The binder, an antibody Fv, covers a surface of strands and adjoining loops on an Ig-like domain-containing protein from a Marinimicrobia bacterium. Acidic side chains lie among small polar residues and exposed hydrophobic ones on this face. All structures and outcomes described here are computational predictions, untested by experiment.

Target sequence: MNNRIVPLLLFIGFAFWSCGNNAPVITSLTADPETTSIGGTVLLTCNAHDEEDESFDYTWDCTLGTIIGDGNTATWTAPDETGVFSISCEVMDSDHGNAIETIDIMVIMDIIAS

Starting design: VH: QVQLQQSRAELARPGASVKMSCKASGYTFTSFLIQWVKQRPGQALEWIGYINPRTDRTKNNQKFKDKATLTADKSSSTAYMQLSSLTSDDSAVYYCARKGIYHEYWGQGTTLTVSS VL: DIVLTQSPAILSVTPGDSVSLSCRASQSVEIFLHWYQQRSHESPRLLITYATMRASGIPSRFSGNGSGTDFTLNINSVETEDFGMYFCQQTHGLPFTFGGGTKLEIK

Backbone model:
């Protein structure tokens, strides 16, 4: 069940434009899927916008598991335990500041029946 | 296990250049920025800049723009910092660090001594 | 450049005491404020990221609060391993800058 993206939020993101602050804005941070099993793989996408600079440095990190970033996308491999784990993406602009967003991924037991 | 292994201490004369290394292991080198920090004895930390090893993009503290050059070699998973036109003010410990959010890893530091 | 002013410069305490360290920014850094510990002859260690979030592996006796210009690092029930230097760092704007530090020392 993906409830992280609604069309209205994308329009609100653009509607919050401010002439006095050119910091990057993260318009969406999505995970596919948002629920996985132990050792499962999740694809993450971070979309960001800046009026004056479209070149960003991305930093991906997670509370547990393994994350491999490639610019605005990343692949997360869930850890060997169940729970809710946070994945964050920081977007850095050379001249205008930074933004960060976090998404939670649920890891469940699907290969252990006991 | 994430590890940043920095090159050994350097002794240099004024006017020379040195190139320090920061060898990364235990993670995907191109997925994280590498920052560099200067610390003189008993002093606060000074941020020099960072490099994105995926793109070779750098951001530098303007104070170090003509002093420090940051590079990365993907094939050896090693970041480098070259310091040029050395003066006694460049005598310090230099750290590399992998930037993170929940995890940040630092090298052990490379001591540079500049003396006549 | 954004200046971070840390106070006090030296804080002398007995193990078991609870302490608060201050970092004040010359302009708003929003939540982009981080706290580091540096023991004698060691590399810095990230304690708190984004003003309030503990880094991985950091004991719960460390906590941070604040936003904008005024930030606090709290250490509840100081342990002997906590003595050393503490620095704040901002990453809101380039160049990133560090505070001058607070030395936490045994009384």
């Amino acid at each position: 069940m993906n409830n992280r993206i609604v069309p209205l939020l994308l329009f609100i993101g653009f509607a919050f434009w401010s002439c006095g602050n050119n910091a990057p804005v993260i318009t969406s941070l999505t995970a596919d899927p948002e629920t996985t099993s132990i050792g499962g793989t999740v694809l993450l996408t971070c979309n960001a916008h800046d009026e004056e600079d479209e070149s960003f440095d991305y930093t991906w990190d997670c509370t547990l598991g393994t994350i491999i970033g490639d610019g605005n996308t990343a692949t997360w491999t869930a850890p060997d335990e169940t729970g809710v784990f946070s994945i964050s993406c920081e977007v850095m602009d050379s001249d205008h500041g930074n933004a960060i967003e976090t998404i939670d991924i649920m890891v469940i037991m699907d290969i252990i029946a006991s | 296990q994430v590890q940043l292994q920095q090159s050994r201490a350097e002794l240099a004369r004024p006017g020379a250049s040195v190139k320090m290394s920061c060898k990364a292991s235990g993670y995907t080198f191109t997925s994280f920025l590498i920052q560099w920090v200067k610390q003189r004895p008993g002093q606060a930390l000074e941020w020099i800049g960072y490099i994105n090893p995926r793109t070779d993009r750098t951001k530098n503290n303007q104070k170090f723009k003509d002093k420090a050059t940051l590079t990365a070699d993907k094939s050896s998973s090693t970041a480098y910092m070259q310091l040029s036109s050395l003066t006694s003010d460049d005598s310090a410990v230099y750290y590399c660090a992998r930037k993170g959010i929940y995890h940040e890893y630092w090298g052990q530091g490379t001591t540079l001594t500049v003396s006549s | 450049d954004i200046v971070l002013t840390q106070s006090p410069a030296i804080l002398s305490v007995t193990p078991g005491d609870s302490v608060s360290l201050s970092c004040r920014a010359s302009q708003s850094v929003e939540i982009f404020l981080h706290w580091y510990q540096q023991r004698s002859h060691e590399s810095p260690r990230l304690l708190i990221t984004y003003a309030t979030m503990r880094a991985s592996g950091i004991p719960s006796r460390f906590s941070g609060n604040g936003s904008g210009t005024d930030f606090t690092l709290n250490i509840n029930s100081v342990e002997t391993e906590d003595f050393g230097m503490y620095f704040c760092q901002q990453t809101h704007g380039l160049p990133f800058t560090f505070g001058g530090g607070t030395k936490l020392e045994i009384k």

Numbering is sequential along each chain. Binder residues are marked VH or VL, and unmarked residues belong to the target. Each variant is made from, and compared with, the working design, which is the best one up to that point.

## Variant 1

With VH K59E/I101N and VL Y50F, predicted binding is greatly reduced, and no reliable pose emerges. In the starting design, VH Lys59 (CDR-H2) rests on Ser94, VH Ile101 (CDR-H3) packs against Asp61, Ser88, Glu90 and Ile100, and VL Tyr50 (CDR-L2) hydrogen-bonds to Glu90. Adding negative charge near an acidic face, shedding hydrophobic surface and removing a hydroxyl could each contribute.

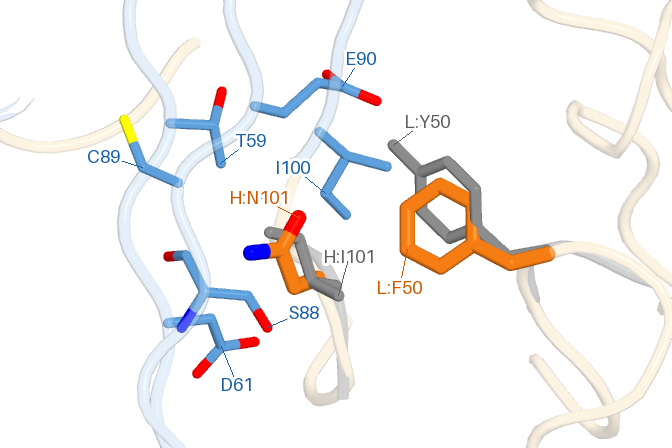
VH I101N and VL Y50F overlaid on the earlier pose near Asp61, Ser88, Glu90 and Ile100, with old side chains gray, new ones orange and target residues blue. Here and below, any dashes link polar atoms that lie close in one sampled model; only those that persist from model to model count as bonds in the text.

## Variant 2

VH S31P/L33F/Y102W is computed to be strongly unfavorable, and the Fv cannot be placed with confidence. Originally, VH Ser31 (CDR-H1) hydrogen-bonds to the Gly69 backbone and VH Leu33 contacts Asp57. VH Tyr102 (CDR-H3) lies along Asp61, Cys62 and Thr63 and hydrogen-bonds to Ser88. Proline cannot donate a hydrogen bond and the larger rings may fit poorly, but these effects cannot be separated.

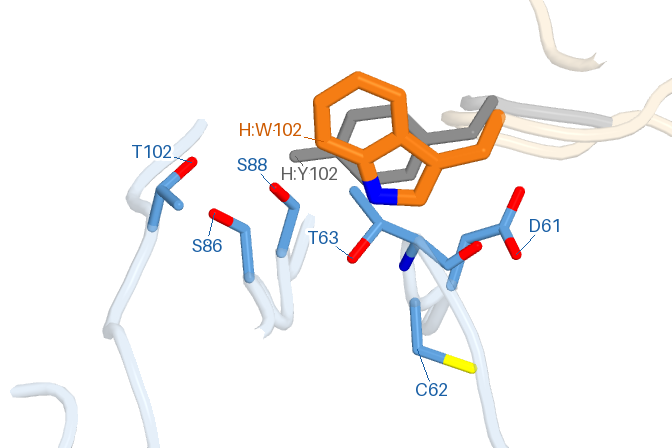
VH Y102W overlaid on the earlier pose near Asp61, Cys62, Thr63 and Ser88.

## Variant 3

VH F32Y/T55K improves predicted binding and becomes the working design. In CDR-H1, VH Phe32 only grazes Trp60, and tyrosine grazes Ile67 as well. VH position 55 (CDR-H2) makes no lasting contact as either residue, although nearby VH Arg57 gains a hydrogen bond to the Phe56 backbone. These small changes explain little. The added positive charge may suit the acidic surface, but neither substitution is tested alone.

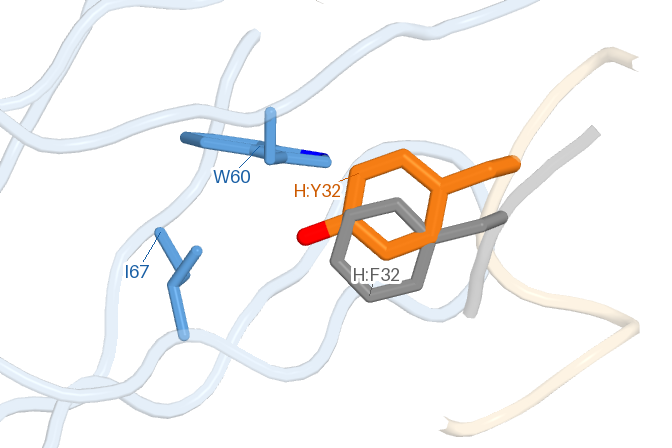
VH F32Y beside Trp60 and Ile67.

## Variant 4

Combining VH I101R with VL E30Y sharply reduces predicted binding. The Fv adopts a different pose, in which VH Arg101 contacts Ile108 and forms a salt bridge with Asp110. VL position 30 (CDR-L1), previously without a steady partner, now meets Val84. Arginine may be too long and polar for the isoleucine's place among Asp61, Ser88 and Ile100, though the tyrosine could share responsibility.

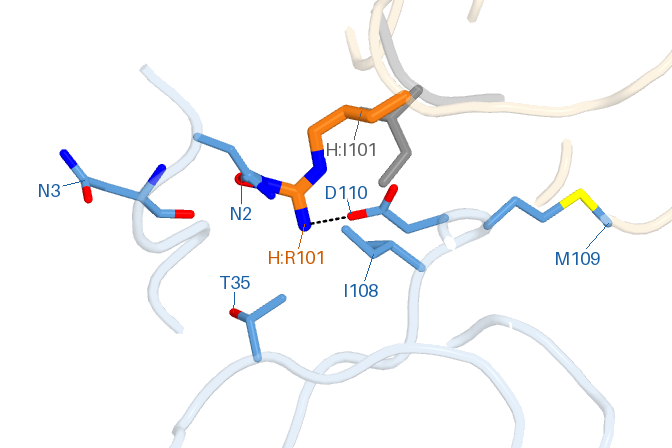
VH I101R near Ile108, Met109 and Asp110, with the earlier binder overlaid on the new pose.

## Variant 5

For VH S31E/K59P/Y102F, predicted binding is much reduced and the pose is uncertain. Glutamate replaces the small serine against Gly69, bringing negative charge toward Asp70. Proline replaces the lysine on Ser94 and may distort the backbone, while phenylalanine lacks the hydroxyl that VH Tyr102 offers Ser88. Any of these could account for the result.

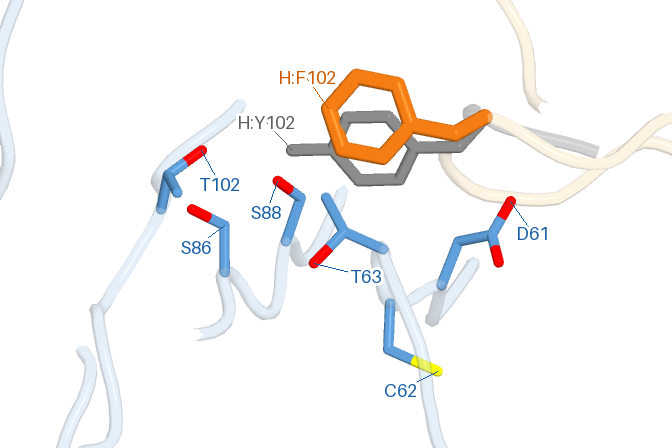
VH Y102F overlaid on the earlier pose near Asp61, Thr63 and Ser88.

## Variant 6

The single substitution VH N52T, in CDR-H2, is computed to be unfavorable. Threonine hydrogen-bonds to Asp57 just as asparagine does, but VH Leu33 no longer packs against Asp57, and VH Arg57 loses its bond to the Phe56 backbone. The shorter, β-branched side chain may keep its own bond at the expense of its neighbors' positioning.

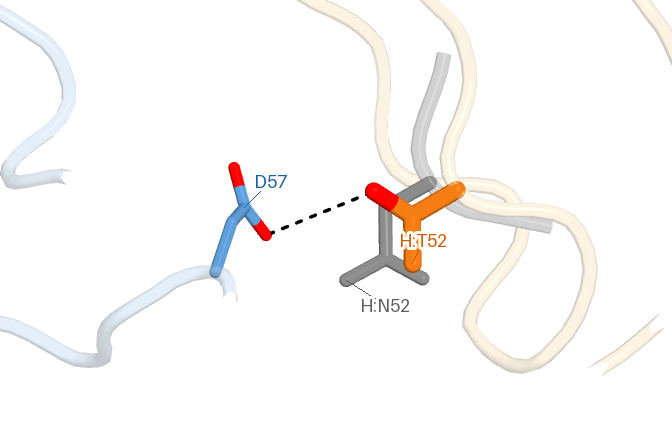
VH N52T beside Asp57.

## Variant 7

VH R57K/K99Y/H103D causes a large reduction in predicted binding, and the pose shifts. VH Arg57 forms a salt bridge with Asp57 and hydrogen-bonds to the Glu54 and Phe56 backbones, whereas lysine merely brushes Ser55. In CDR-H3, VH Tyr99 replaces a salt bridge to Glu90 with a hydrogen bond and packs against Thr59, Glu90 and Met92. VH Asp103 loses the histidine's hydrogen bonds to Asp61. Loss of the guanidinium group and repulsion between the aspartates are both plausible causes.

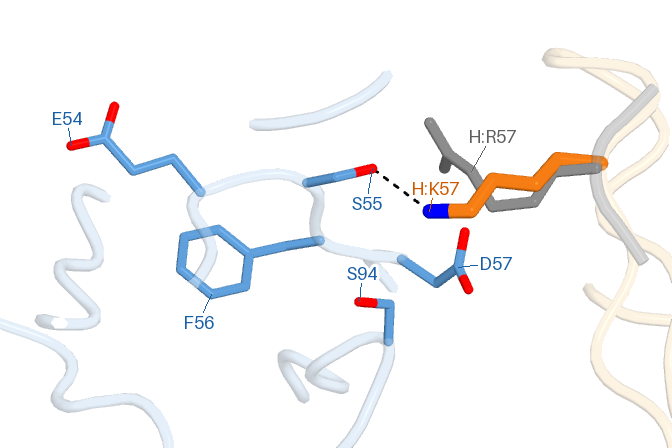
VH R57K with Glu54, Ser55, Phe56 and Asp57.

## Variant 8

Predicted binding is reduced by VH Y102T. Threonine hydrogen-bonds to Asp61 but gives up the ring's packing along Asp61, Cys62, Thr63 and Ser88, together with the bond to Ser88. VH Ile101 gains contact with Glu90, yet both it and VH His103 lose their backbone bonds to Asp61. The tyrosine therefore appears to steady the surrounding loop as well as cover the target.

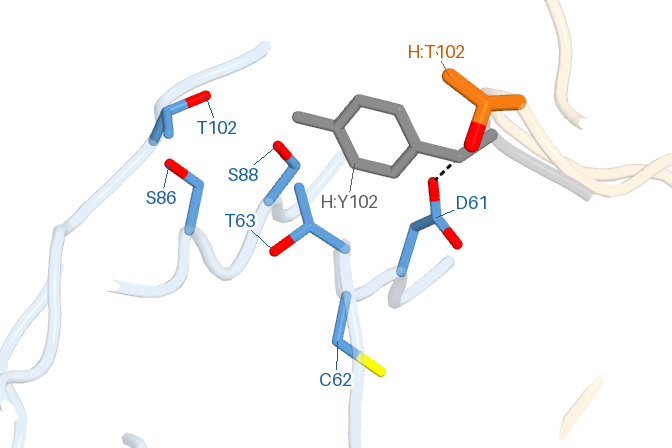
VH Y102T with Asp61, Cys62, Thr63 and Ser88.

## Variant 9

VL L94H leaves predicted binding essentially unchanged and is not retained. The CDR-L3 leucine packs against the target's Ser94, while histidine only skims Asp93 and Ser94. This contact with a polar loop seems to contribute little.

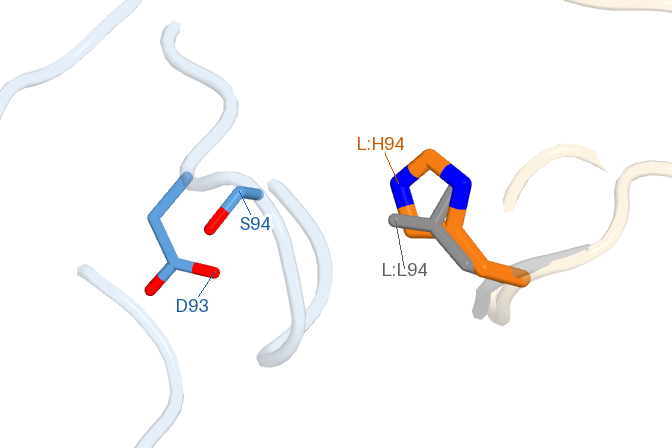
VL L94H near the target's Asp93 and Ser94.

## Variant 10

Together, VH K59D/G100Q and VL Y50F are computed to be unfavorable. In CDR-H3, VH Gly100 has only marginal contact with Thr59 and Asp61, whereas glutamine hydrogen-bonds to Asp61 and the Trp60 backbone. However, VH Asp59 gives up the lysine's contact with Ser94 and places a like charge near Asp57. VL Phe50 still packs on Ile100 but cannot hydrogen-bond to Glu90. These costs may outweigh the glutamine's new bonds, whose own value is unresolved.

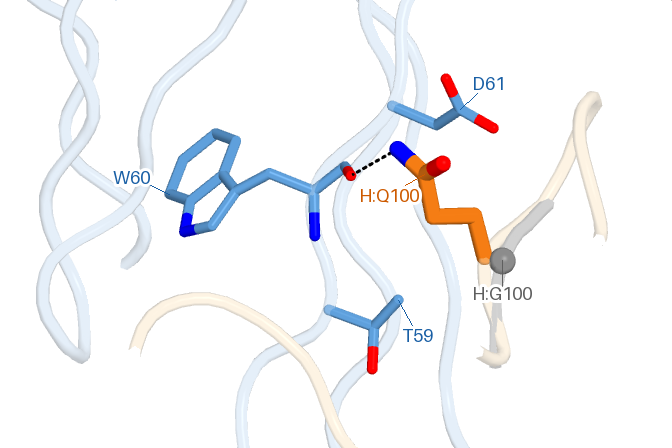
VH G100Q beside Thr59, Trp60 and Asp61.

## Variant 11

Predicted binding is improved with VH T28I/L33K/K99Y, which becomes the working design. VH Ile28 (CDR-H1) keeps the threonine's contact with Ile68, now with a fully hydrophobic side chain. VH Lys33 exchanges leucine's packing on Asp57 for a hydrogen bond to Thr59. VH Tyr99 packs against Thr59 and Glu90, with a hydrogen bond to Glu90 replacing the salt bridge.

Elsewhere, VL Phe32 gains contact with Ala99 and Ile100, while VH Ser31 and VH Tyr50 lose packing on Gly69 and Asp57, respectively. No substitution can be credited individually. VH K99Y also occurs in variant 7, so its companions or its context probably explain that result.

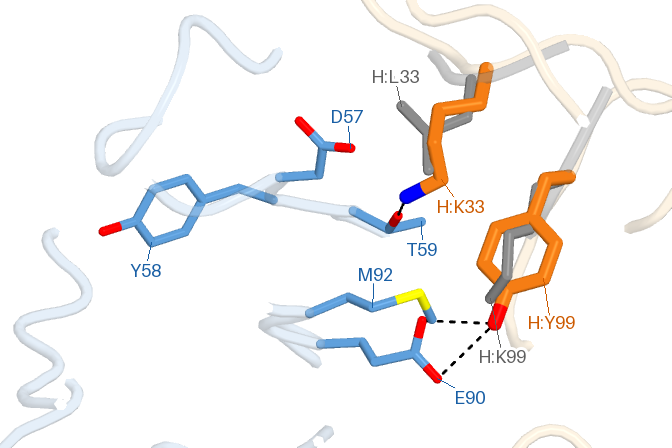
VH K99Y and VH L33K with Asp57, Thr59, Glu90 and Met92.

## Variant 12

VH I101H alone is computed to be highly unfavorable. Isoleucine packs against Thr59, Asp61, Ser88 and Ile100, but with histidine the Fv takes another pose and this residue meets Ala23. A flat, polar ring seems a poor replacement for a branched aliphatic side chain here.

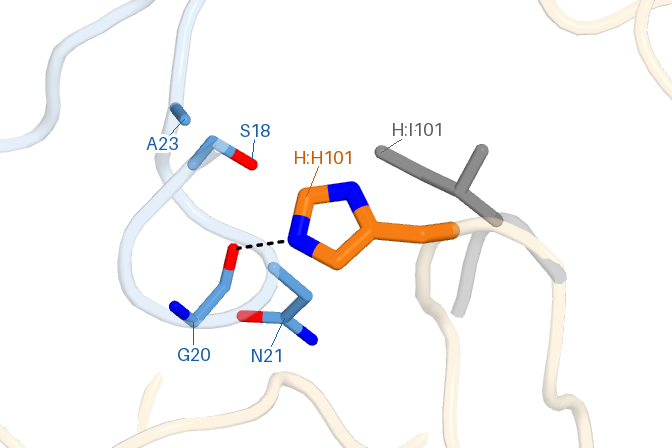
VH I101H near Asn21 and Ala23, with the earlier binder overlaid on the new pose.

## Variant 13

With VH I28F/Y102K/H103K, predicted binding is severely reduced and no dependable pose is found. Phenylalanine enlarges the side chain facing Ile68, and lysines replace the CDR-H3 rings that engage Asp61 and its surroundings. The individual effects are unknown, but added positive charge is evidently not enough on this acidic face.

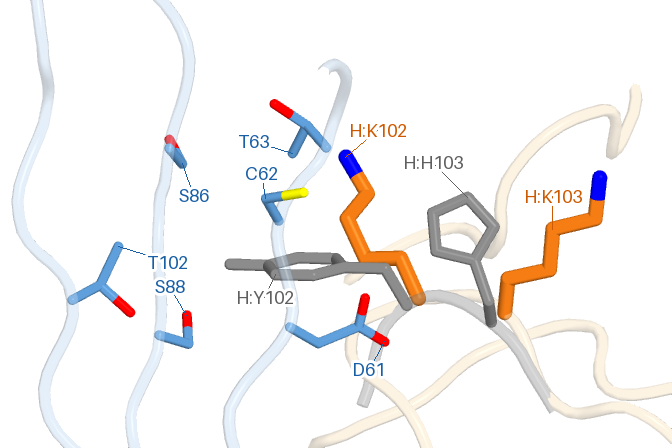
VH Y102K/H103K overlaid on the earlier pose near Asp61, Cys62, Thr63 and Ser88.

## Variant 14

VL Y50H is computed to be favorable and is carried into the working design. Like tyrosine, histidine hydrogen-bonds to Glu90 and packs on Ile100. VH Tyr32 gains a bond to the Trp60 backbone and VH Ile101 gains contact with Glu90, while VH Arg57 loses its bond to the Phe56 backbone. The smaller ring may let the Fv settle more closely while retaining the donor that phenylalanine lacks in variants 1 and 10.

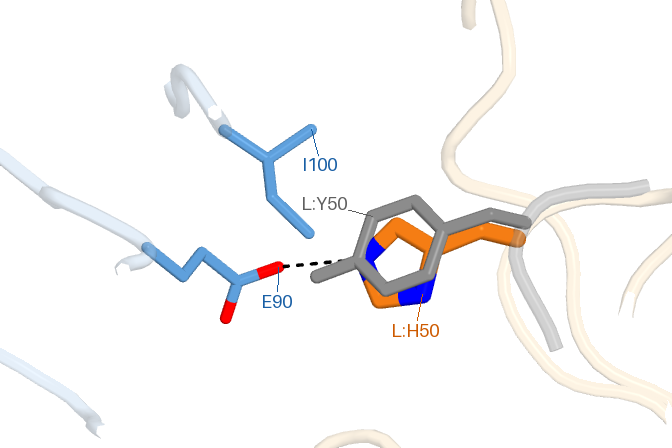
VL Y50H beside Glu90 and Ile100.

## Variant 15

Pairing VH I101N with VL F32H/T91Y greatly reduces predicted binding. VH Asn101 hydrogen-bonds to Ser88 and Glu90, but of the isoleucine's packing only that against Ser88 remains. VL His32 (CDR-L1) trades packing on Asn98 and Ala99 for a hydrogen bond to Asn98. VL Tyr91 (CDR-L3) keeps the backbone bond to Asn98 and adds contact with Ile100. VH Ser31 and VH Tyr32 lose their bonds to the target backbone. The new polar contacts may fail to repay the lost packing, although no substitution is isolated.

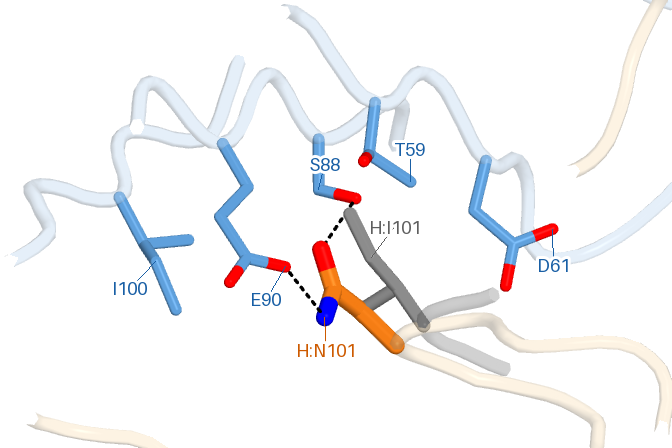
VH I101N with Thr59, Asp61, Ser88, Glu90 and Ile100.

## Variant 16

Predicted binding is reduced when VH I101A is introduced alone. Alanine keeps the backbone bond to Asp61 but loses all of the isoleucine's packing. Other contacts rearrange: VH Tyr32 switches from Trp60 to Asp61, VH Lys33 reaches the Tyr58 backbone, and VH Ser31 and VH Asn52 lose their hydrogen bonds. The penalty is smaller than with histidine, suggesting that underfilling this site is less disruptive than inserting a mismatched side chain.

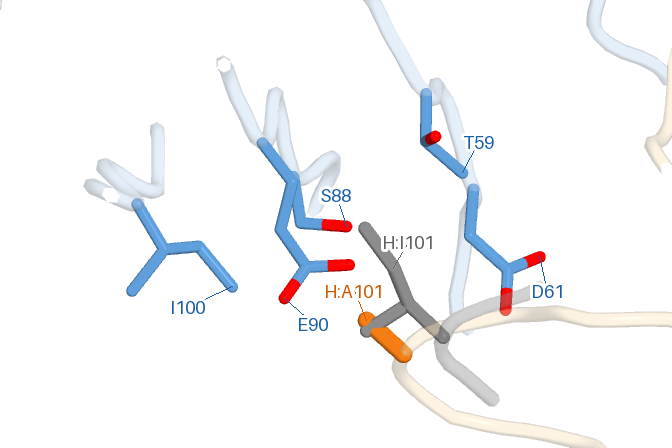
VH I101A with Thr59, Asp61, Ser88, Glu90 and Ile100.

## Variant 17

VL E30R makes no appreciable difference to predicted binding, so the working design stands. Glutamate has no persistent contact, while arginine hydrogen-bonds to the Asn98 backbone. An exposed bond from a flexible side chain may gain little over interactions with water.

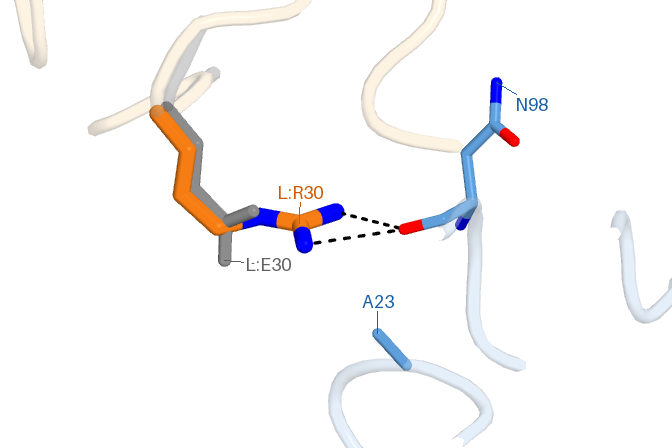
VL E30R with Asn98 and Ala23.

## Final design

The best design is variant 14, which carries VH T28I/F32Y/L33K/T55K/K99Y and VL Y50H. Its predicted binding is greatly improved over the starting design, and its interface is modelled with confidence.

Final sequence: VH: QVQLQQSRAELARPGASVKMSCKASGYIFTSYKIQWVKQRPGQALEWIGYINPRKDRTKNNQKFKDKATLTADKSSSTAYMQLSSLTSDDSAVYYCARYGIYHEYWGQGTTLTVSS VL: DIVLTQSPAILSVTPGDSVSLSCRASQSVEIFLHWYQQRSHESPRLLITHATMRASGIPSRFSGNGSGTDFTLNINSVETEDFGMYFCQQTHGLPFTFGGGTKLEIK

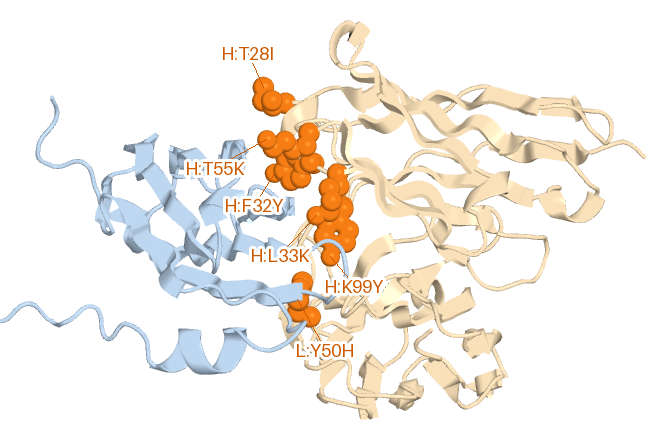
The final complex, with the target pale blue, the binder pale orange and side chains that differ from the start shown as orange spheres.

## What the predictions favor

The predictions favor a CDR-H3 fitted closely around Asp61. VH position 101 needs a branched hydrophobic side chain, here isoleucine, spanning Thr59, Asp61, Ser88, Glu90 and Ile100. VH position 102 prefers tyrosine, whose ring covers Cys62 and Thr63 while its hydroxyl reaches Ser88. VH His103 adds hydrogen bonds to Asp61, although its replacement is never tested alone.

The other acidic residues are best met by well-placed donors and cations: VH Tyr50, VH Asn52 and VH Arg57 at Asp57, VH Arg54 at Asp70, and VH Tyr99 and VL His50 at Glu90. Hydrophobic contacts from VH Ile28 to Ile68, VL Phe32 to Ile100 and VL Phe96 to Met92 complete the surface. VH Tyr32, VH Lys33 and VH Lys55 are supported only as parts of favorable combinations, and VL positions 30 and 94 tolerate change without computed gain.

The predictions argue against polar or small residues at VH position 101 and against threonine at VH positions 52 and 102. Less certainly, they disfavor acidic side chains near Asp57 or Asp61 and the loss of a donor to Glu90. An extra hydrogen bond or positive charge is unlikely to improve predicted binding if it costs the close packing of CDR-H3.